Biochemist: What surface of the target, an ArsD family arsenic metallochaperone from unclassified Theionarchaea, does this nanobody cover? Here are the sequences.

Target: MPVHIEIYEFRANTCCSSDSCCGPKSSTESEIMEALLRQEFGSNVDIKRKDLTTADELPPAVEEAIQEHGATIEPLTVVNGKLVAKGALPNLYEFMRIVQENLGG

Starting nanobody: EVQLVESGGGLVQAGGSLRLSCVASGITVEDHVLAWYRQPPGNERDWVATIAGERIWYADSVKGRFTVSRDNAKNTLYLQMNSLEPEDTATYYCWDKNDDIWGQGTLVTVSS

Predicted starting complex, target first:
């Protein structure tokens, strides 16, 4: 089964897909990380970047982190339902290690 | 240049209400992550509330008493404060997370 990764962040000025409209949109560290992880693990990871402004429901651990520190504690990284990083993404080597540990499980 | 200007602070009796305004220039309030913080006299700045898109988060200490809203036509963020208590006495700041810009603050004093 793939390792499920969710990265919760604020994505200002995002209003629609790249095909239609909207003002300037910048690449983020999370977009780069997503690409690197997909390159490394292929179908063994399922990665979603979630916009805190539009997400319908947040995992309890994400809600708890926001309640404790305010919504400014982004990005928040969840792997297989467990919050593994807050305030910054794991670096690539740390992230790869986390993924490998969850594949073994 | 991004500027945030708070207003609406003052002296109010316990149990009273007050509405603070944060007028923004150089940004569109709808597109930014904005927050209210407060600094009680002699203490560190405490988080009060955050608004991002249609989502609003509140600190437990103010939940149910304070309400954040936005007027996009006036490019203004509001903090409606009800059932005020003496411990709400503080300088209230508006913060733009995207640009890391603070307003000058507006003082709220709640008398017993």
């Amino acid at each position: 089964m793939p390792v499920h990764i969710e990265i919760y962040e604020f994505r200002a000025n995002t209003c629609c897909s790249s095909d239609s409209c909207c003002g300037p949109k910048s690449s983020t560290e999370s977009e780069i990380m997503e690409a690197l992880l997909r390159q490394e693990f292929g179908s063994n990871v399922d990665i979603k970047r979630k916009d805190l402004t539009t997400a319908d429901e947040l995992p309890p651990a994400v809600e708890e982190a926001i309640q404790e520190h305010g919504a400014t504690i982004e990005p928040l990284t969840v792997v297989n339902g467990k919050l593994v990083a807050k305030g910054a993404l794991p670096n690539l080597y740390e992230f790869m290690r986390i993924v490998q540990e969850n594949l073994g499980g | 240049e991004v500027q945030l200007v708070e207003s609406g602070g003052g002296l109010v009796q316990a149990g009273g209400s007050l509405r603070l305004s944060c007028v923004a220039s150089g940004i569109t309030v709808e597109d930014h992550v904005l927050a209210w913080y407060r600094q009680p006299p002699g203490n560190e700045r405490d988080w009060v509330a955050t608004i991002a898109g249609e989502r609003i988060w509140y600190a437990d200490s103010v939940k149910g008493r304070f309400t954040v809203s936005r007027d996009n036509a006036k490019n203004t963020l509001y903090l409606q404060m009800n059932s005020l208590e003496p411990e709400d006495t503080a300088t209230y700041y508006c913060w733009d997370k995207n640009d890391d810009i603070w307003g000058q603050g507006t003082l709220v004093t709640v008398s017993s």

Structural biologist: It covers a helical stretch around E63, I66 and Q67, along with loops carrying F10, L52 to L58, and G70 to E74. Numbering runs sequentially along each chain, without an antibody scheme. The structures and binding effects are all computed, not measured, and may be mistaken.

Biochemist: Each mutant is compared with the reference, the best design so far. What does T50→I do in the nanobody's CDR2?

Structural biologist: It is predicted to bind better. Threonine rests against target A71, while isoleucine reaches both G70 and A71. A larger nonpolar side chain probably suits these small residues, which offer no side-chain partner for a hydroxyl. This mutant becomes the reference.

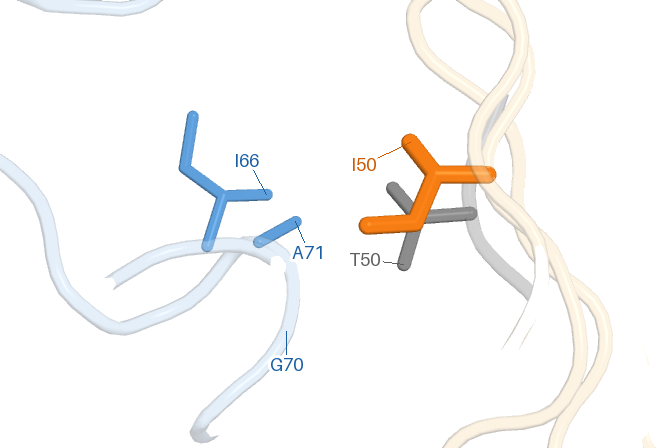
T50→I beside target I66, G70 and A71, with the old side chain gray, the new one orange and target residues blue. These views use one predicted model apiece and draw its polar contacts as dashes; some don't hold up in repeat predictions, and the text doesn't count them.

Biochemist: What about V33→F, in CDR1?

Structural biologist: The modelled interface deteriorates. Valine lies against target F10, but the phenylalanine mutant cannot be placed reliably on the target. The ring may be too bulky here, though there are no dependable contacts to confirm that. V33 stays.

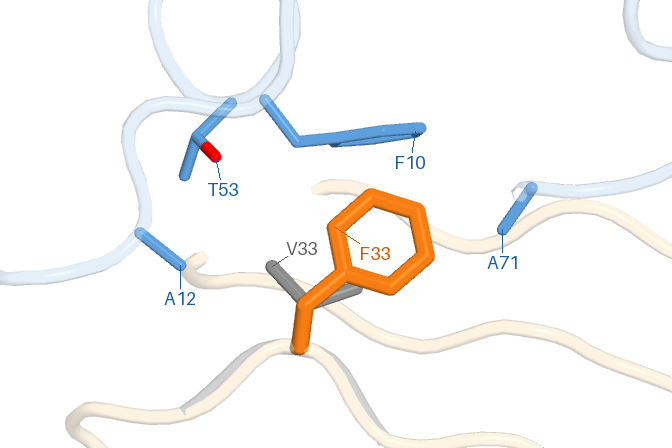
V33→F laid onto the reference pose, near target F10, A12, T53 and A71.

Biochemist: And R55→L, in CDR2?

Structural biologist: That edit is predicted to be harmful. In the reference, arginine hydrogen-bonds to the backbone of target L52 and A55 and leans on target L58. Leucine's side chain cannot donate hydrogen bonds, which may be why the mutant has no trustworthy pose. We keep R55.

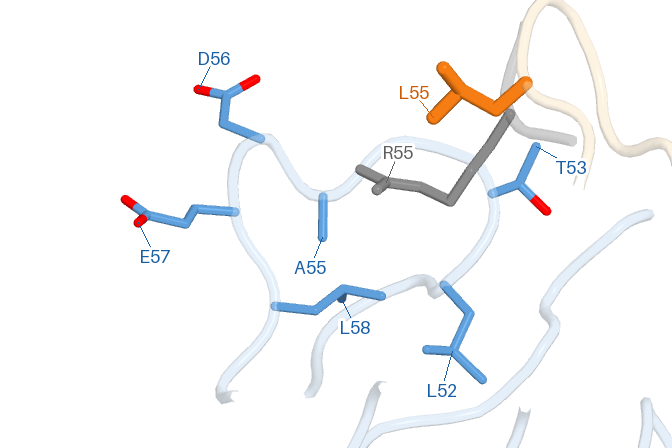
R55→L laid onto the reference pose, beside target L52, T53, A55, D56 and L58.

Biochemist: How does K97→I fare in CDR3?

Structural biologist: Predicted binding is about the same. Lysine lies against target F10, A71 and E74 and forms a salt bridge with E74, whereas isoleucine only grazes A71. The contacts don't explain why giving up so much costs so little. With nothing gained, K97 remains.

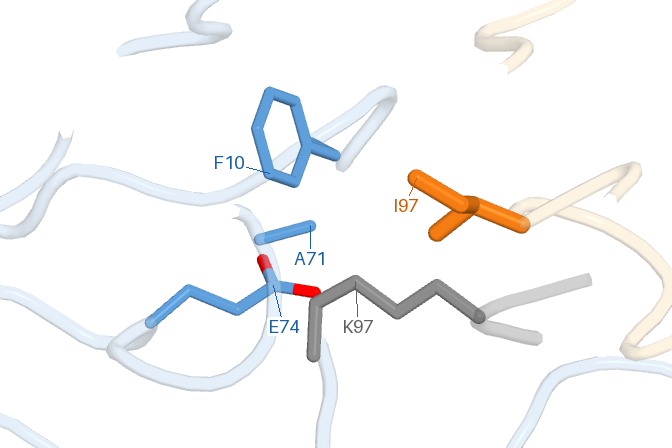
K97→I beside target F10, A71 and E74.

Biochemist: What happens with A52→S, in CDR2?

Structural biologist: The modelled interface improves. Alanine touches target F10 and T53. Serine loses the F10 contact but stays against T53 and hydrogen-bonds to it. The likely benefit is a hydroxyl that finds a polar partner while adding little bulk. S52 joins I50 in the reference.

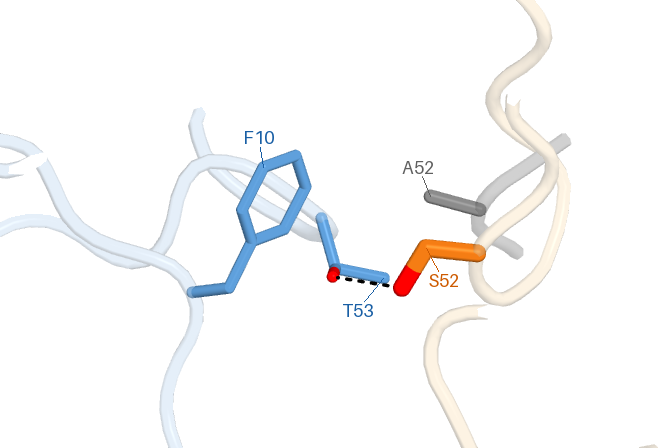
A52→S beside target F10 and T53.

Biochemist: And Y58→I, further along CDR2?

Structural biologist: This mutant is predicted to bind much better. Both tyrosine and isoleucine hydrogen-bond to target Q67 through their backbone, so the contacts leave the gain unexplained. A beta-branched residue might steady the nanobody's strand, but that is conjecture. I58 is carried forward.

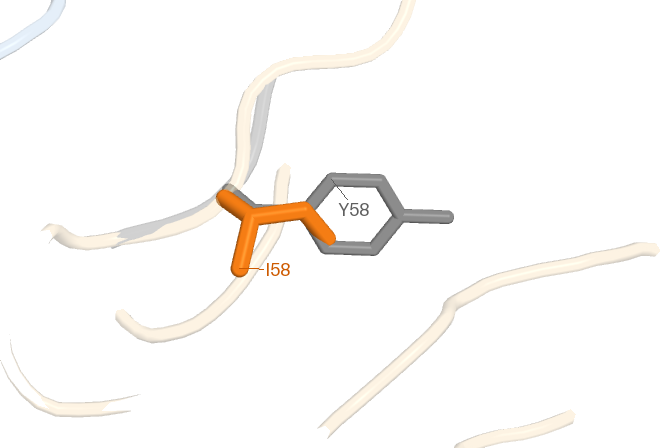
Y58→I, with no target residue close enough to be drawn.

Biochemist: What does R55→G do to that reference?

Structural biologist: It is predicted to bind far worse, and its placement is uncertain. Glycine has no side chain to reach the backbone of target L52 and A55 or to cover target L58. Taken with the leucine mutant, this suggests that the loop calls for arginine's reach and hydrogen-bond donors together. R55 stays.

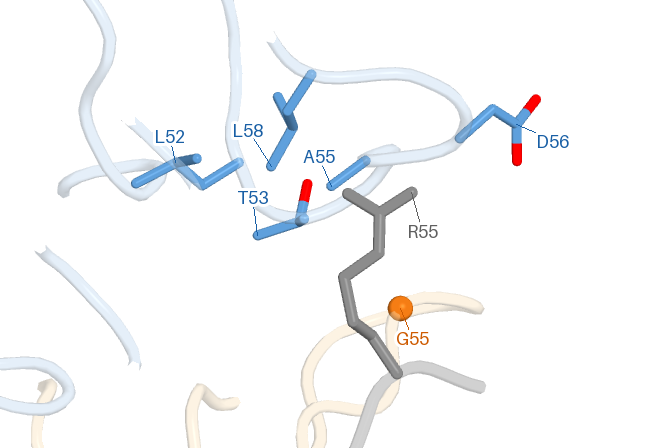
R55→G beside target L52, T53, A55, D56 and L58.

Biochemist: How about S52→Y, in CDR2?

Structural biologist: The modelled interface deteriorates sharply. Serine nestles against target T53 and hydrogen-bonds to it, while tyrosine yields no reliable pose. Its hydroxyl sits at the far end of a large ring, so I infer that a spot accommodating alanine or serine lacks room for it. We retain S52.

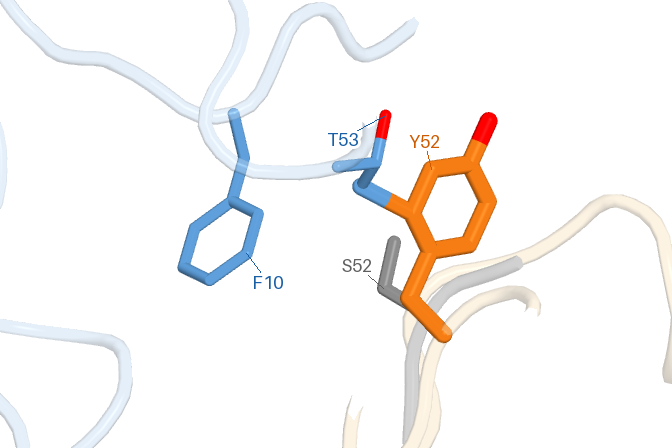
S52→Y beside target F10 and T53.

Biochemist: And I50→H, in the same loop?

Structural biologist: Histidine is predicted to be very harmful. Isoleucine covers target G70 and A71, but no convincing arrangement emerges for the mutant. A rigid, polar ring plausibly fits this patch less well than either branched side chain, threonine or isoleucine. The reference keeps I50.

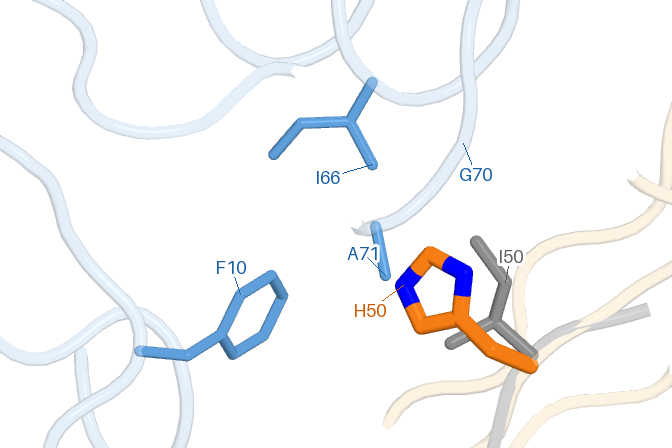
I50→H among target F10, I66, G70 and A71.

Biochemist: What comes of D31→E, in CDR1?

Structural biologist: The edit is predicted to be harmless, with no real benefit. Aspartate just brushes target N13, and glutamate makes no lasting contact. The charge is conserved and the position is at the rim, which probably explains the indifference. D31 is left in place.

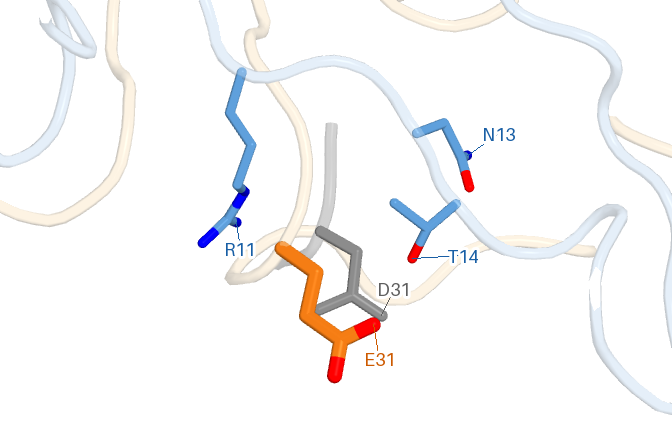
D31→E near target R11, N13 and T14.

Biochemist: Back in CDR3, what about K97→F?

Structural biologist: Predicted binding is much worse. Lysine fits against target F10, A71 and E74, whereas the phenylalanine mutant has no dependable pose. Losing the salt bridge is unlikely to be the whole reason, since isoleucine loses it too. The ring's shape may be the difficulty. K97 stays.

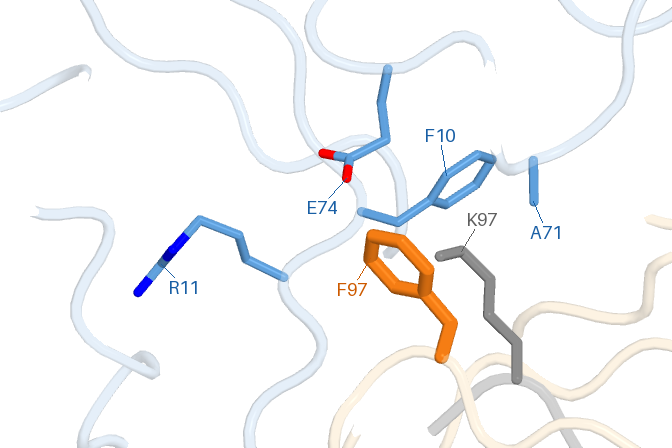
K97→F beside target F10, R11, A71 and E74.

Biochemist: What is the effect of V33→T, in CDR1?

Structural biologist: It is predicted to bind worse. Threonine touches target F10 just as valine does, and the two are similar in shape. But a hydroxyl replaces a methyl, and putting that polar group against an aromatic ring probably costs favorable contacts with water. We keep valine.

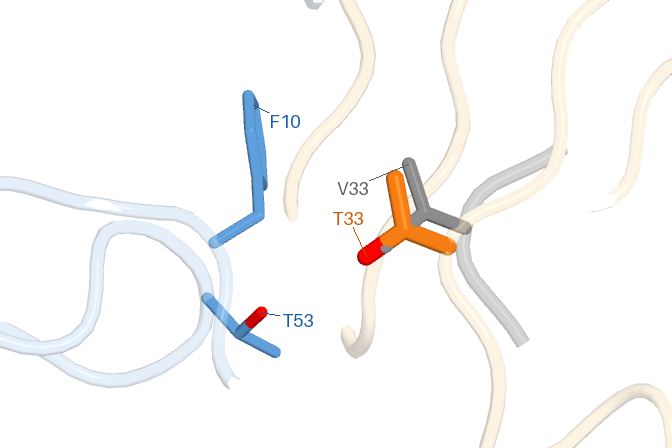
V33→T beside target F10 and T53.

Biochemist: And K97→R, in CDR3?

Structural biologist: The modelled interface deteriorates. Arginine preserves the salt bridge to target E74 but loses lysine's close fit against F10, A71 and E74. Elsewhere, nanobody K63 gains a hydrogen bond to target Q67, without making up the difference. Positive charge alone seems insufficient, so lysine remains.

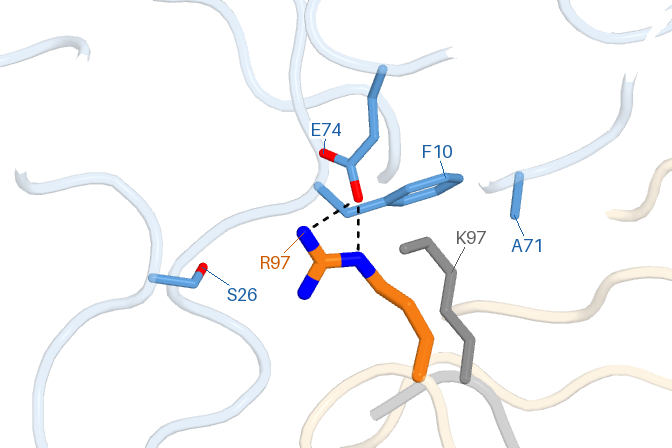
K97→R beside target F10, S26, A71 and E74.

Biochemist: How does K97→N compare?

Structural biologist: It is predicted to bind far worse. Asparagine makes no salt bridge and only skims target F10, R11, A71 and E74. Nanobody S52 also loses its snug fit against target T53. Perhaps the site prefers an aliphatic stretch, which lysine and isoleucine offer without a flat ring, amide or guanidinium group. K97 is retained.

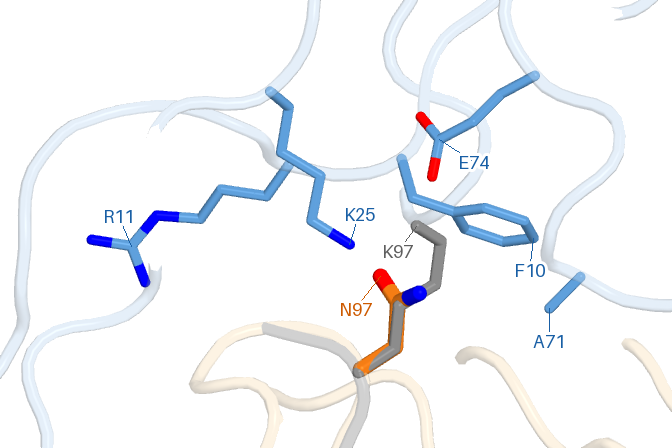
K97→N beside target F10, R11, K25, A71 and E74, with the reference nanobody laid onto the new pose.

Biochemist: What does A59→L do in CDR2?

Structural biologist: It is predicted to be helpful. Leucine, like alanine, hardly reaches target Q67, and the new contacts appear elsewhere. Nanobody W47 gains a hydrogen bond to the Q67 backbone, and nanobody W57 settles against target L52 and L58. The effect therefore looks indirect, perhaps through better seating of those tryptophans. L59 enters the reference.

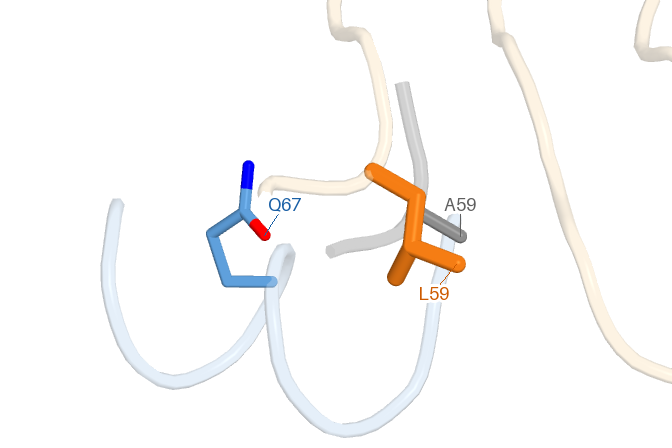
A59→L near target Q67.

Biochemist: And V33→F in CDR1, on this updated reference?

Structural biologist: Here it is predicted to bind far worse. Valine touches only target F10, while phenylalanine reaches target F10, L52 and A71. Nanobody W57 gains contact with target Q67 and a hydrogen bond to the E63 backbone, and nanobody N98 bonds to target T53. However, nanobody W47 loses its bond to the Q67 backbone, and nanobody S52 loses both its bond and its fit with T53. The ring appears to win contacts by unseating useful ones, so V33 stays.

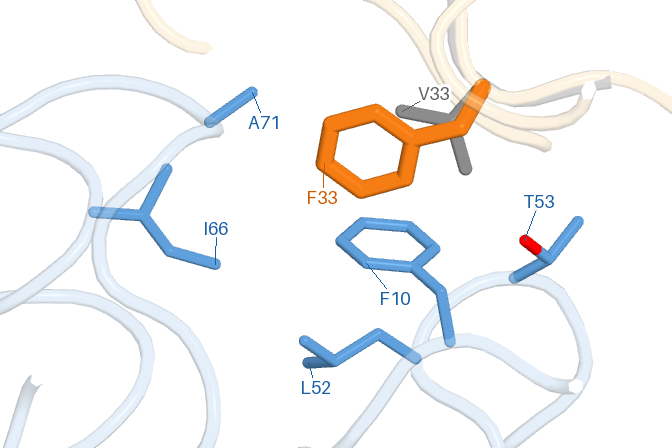
V33→F among target F10, L52, T53, I66 and A71, with the reference nanobody laid onto the new pose.

Biochemist: Which design is best overall?

Structural biologist: The one carrying T50→I/A52→S/Y58→I/A59→L. It is predicted to bind far better than the starting nanobody, and its interface is modelled with confidence.

Final nanobody: EVQLVESGGGLVQAGGSLRLSCVASGITVEDHVLAWYRQPPGNERDWVAIISGERIWILDSVKGRFTVSRDNAKNTLYLQMNSLEPEDTATYYCWDKNDDIWGQGTLVTVSS

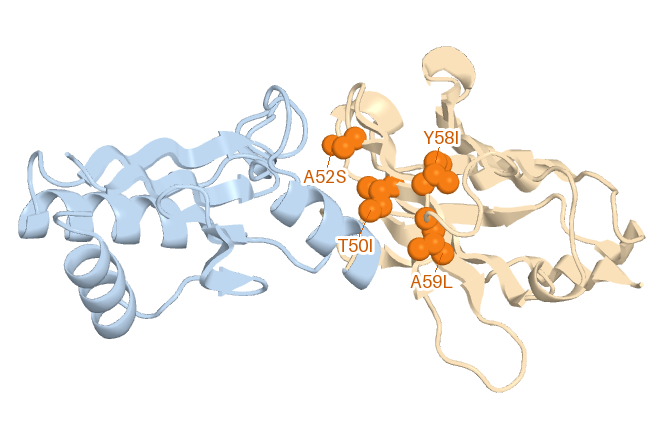
The whole final complex, with the target pale blue, the nanobody pale orange and the side chains that differ from the start as orange spheres.

Biochemist: So what does this target want from a binder?

Structural biologist: The predictions favor compact nonpolar side chains on its nonpolar patches: nanobody V33 against target F10, and nanobody I50 over target G70 and A71. At the target's loop, they favor a small hydroxyl at nanobody position 52 to bond with T53, and arginine at position 55 to reach the backbone. In CDR3, lysine at 97 combines contact with target F10 and A71 with a salt bridge to E74, although isoleucine does about as well. Isoleucine at nanobody position 58 and leucine at 59 are favored too, apparently indirectly.

Nanobody W57 spans target F10, L52, L58 and I66 and bonds to E63. Nanobody W47, D60 and the I58 backbone hold target Q67, while nanobody W95 rests on target T72. Those tryptophans and D60 are never edited, so their importance is inferred from contacts alone.

The predictions argue against the rings tried at nanobody positions 33, 50, 52 and 97, a hydroxyl at 33, leucine or glycine at 55, and arginine or asparagine at 97. They favor side chains that fit the available space and leave neighboring hydrogen bonds intact.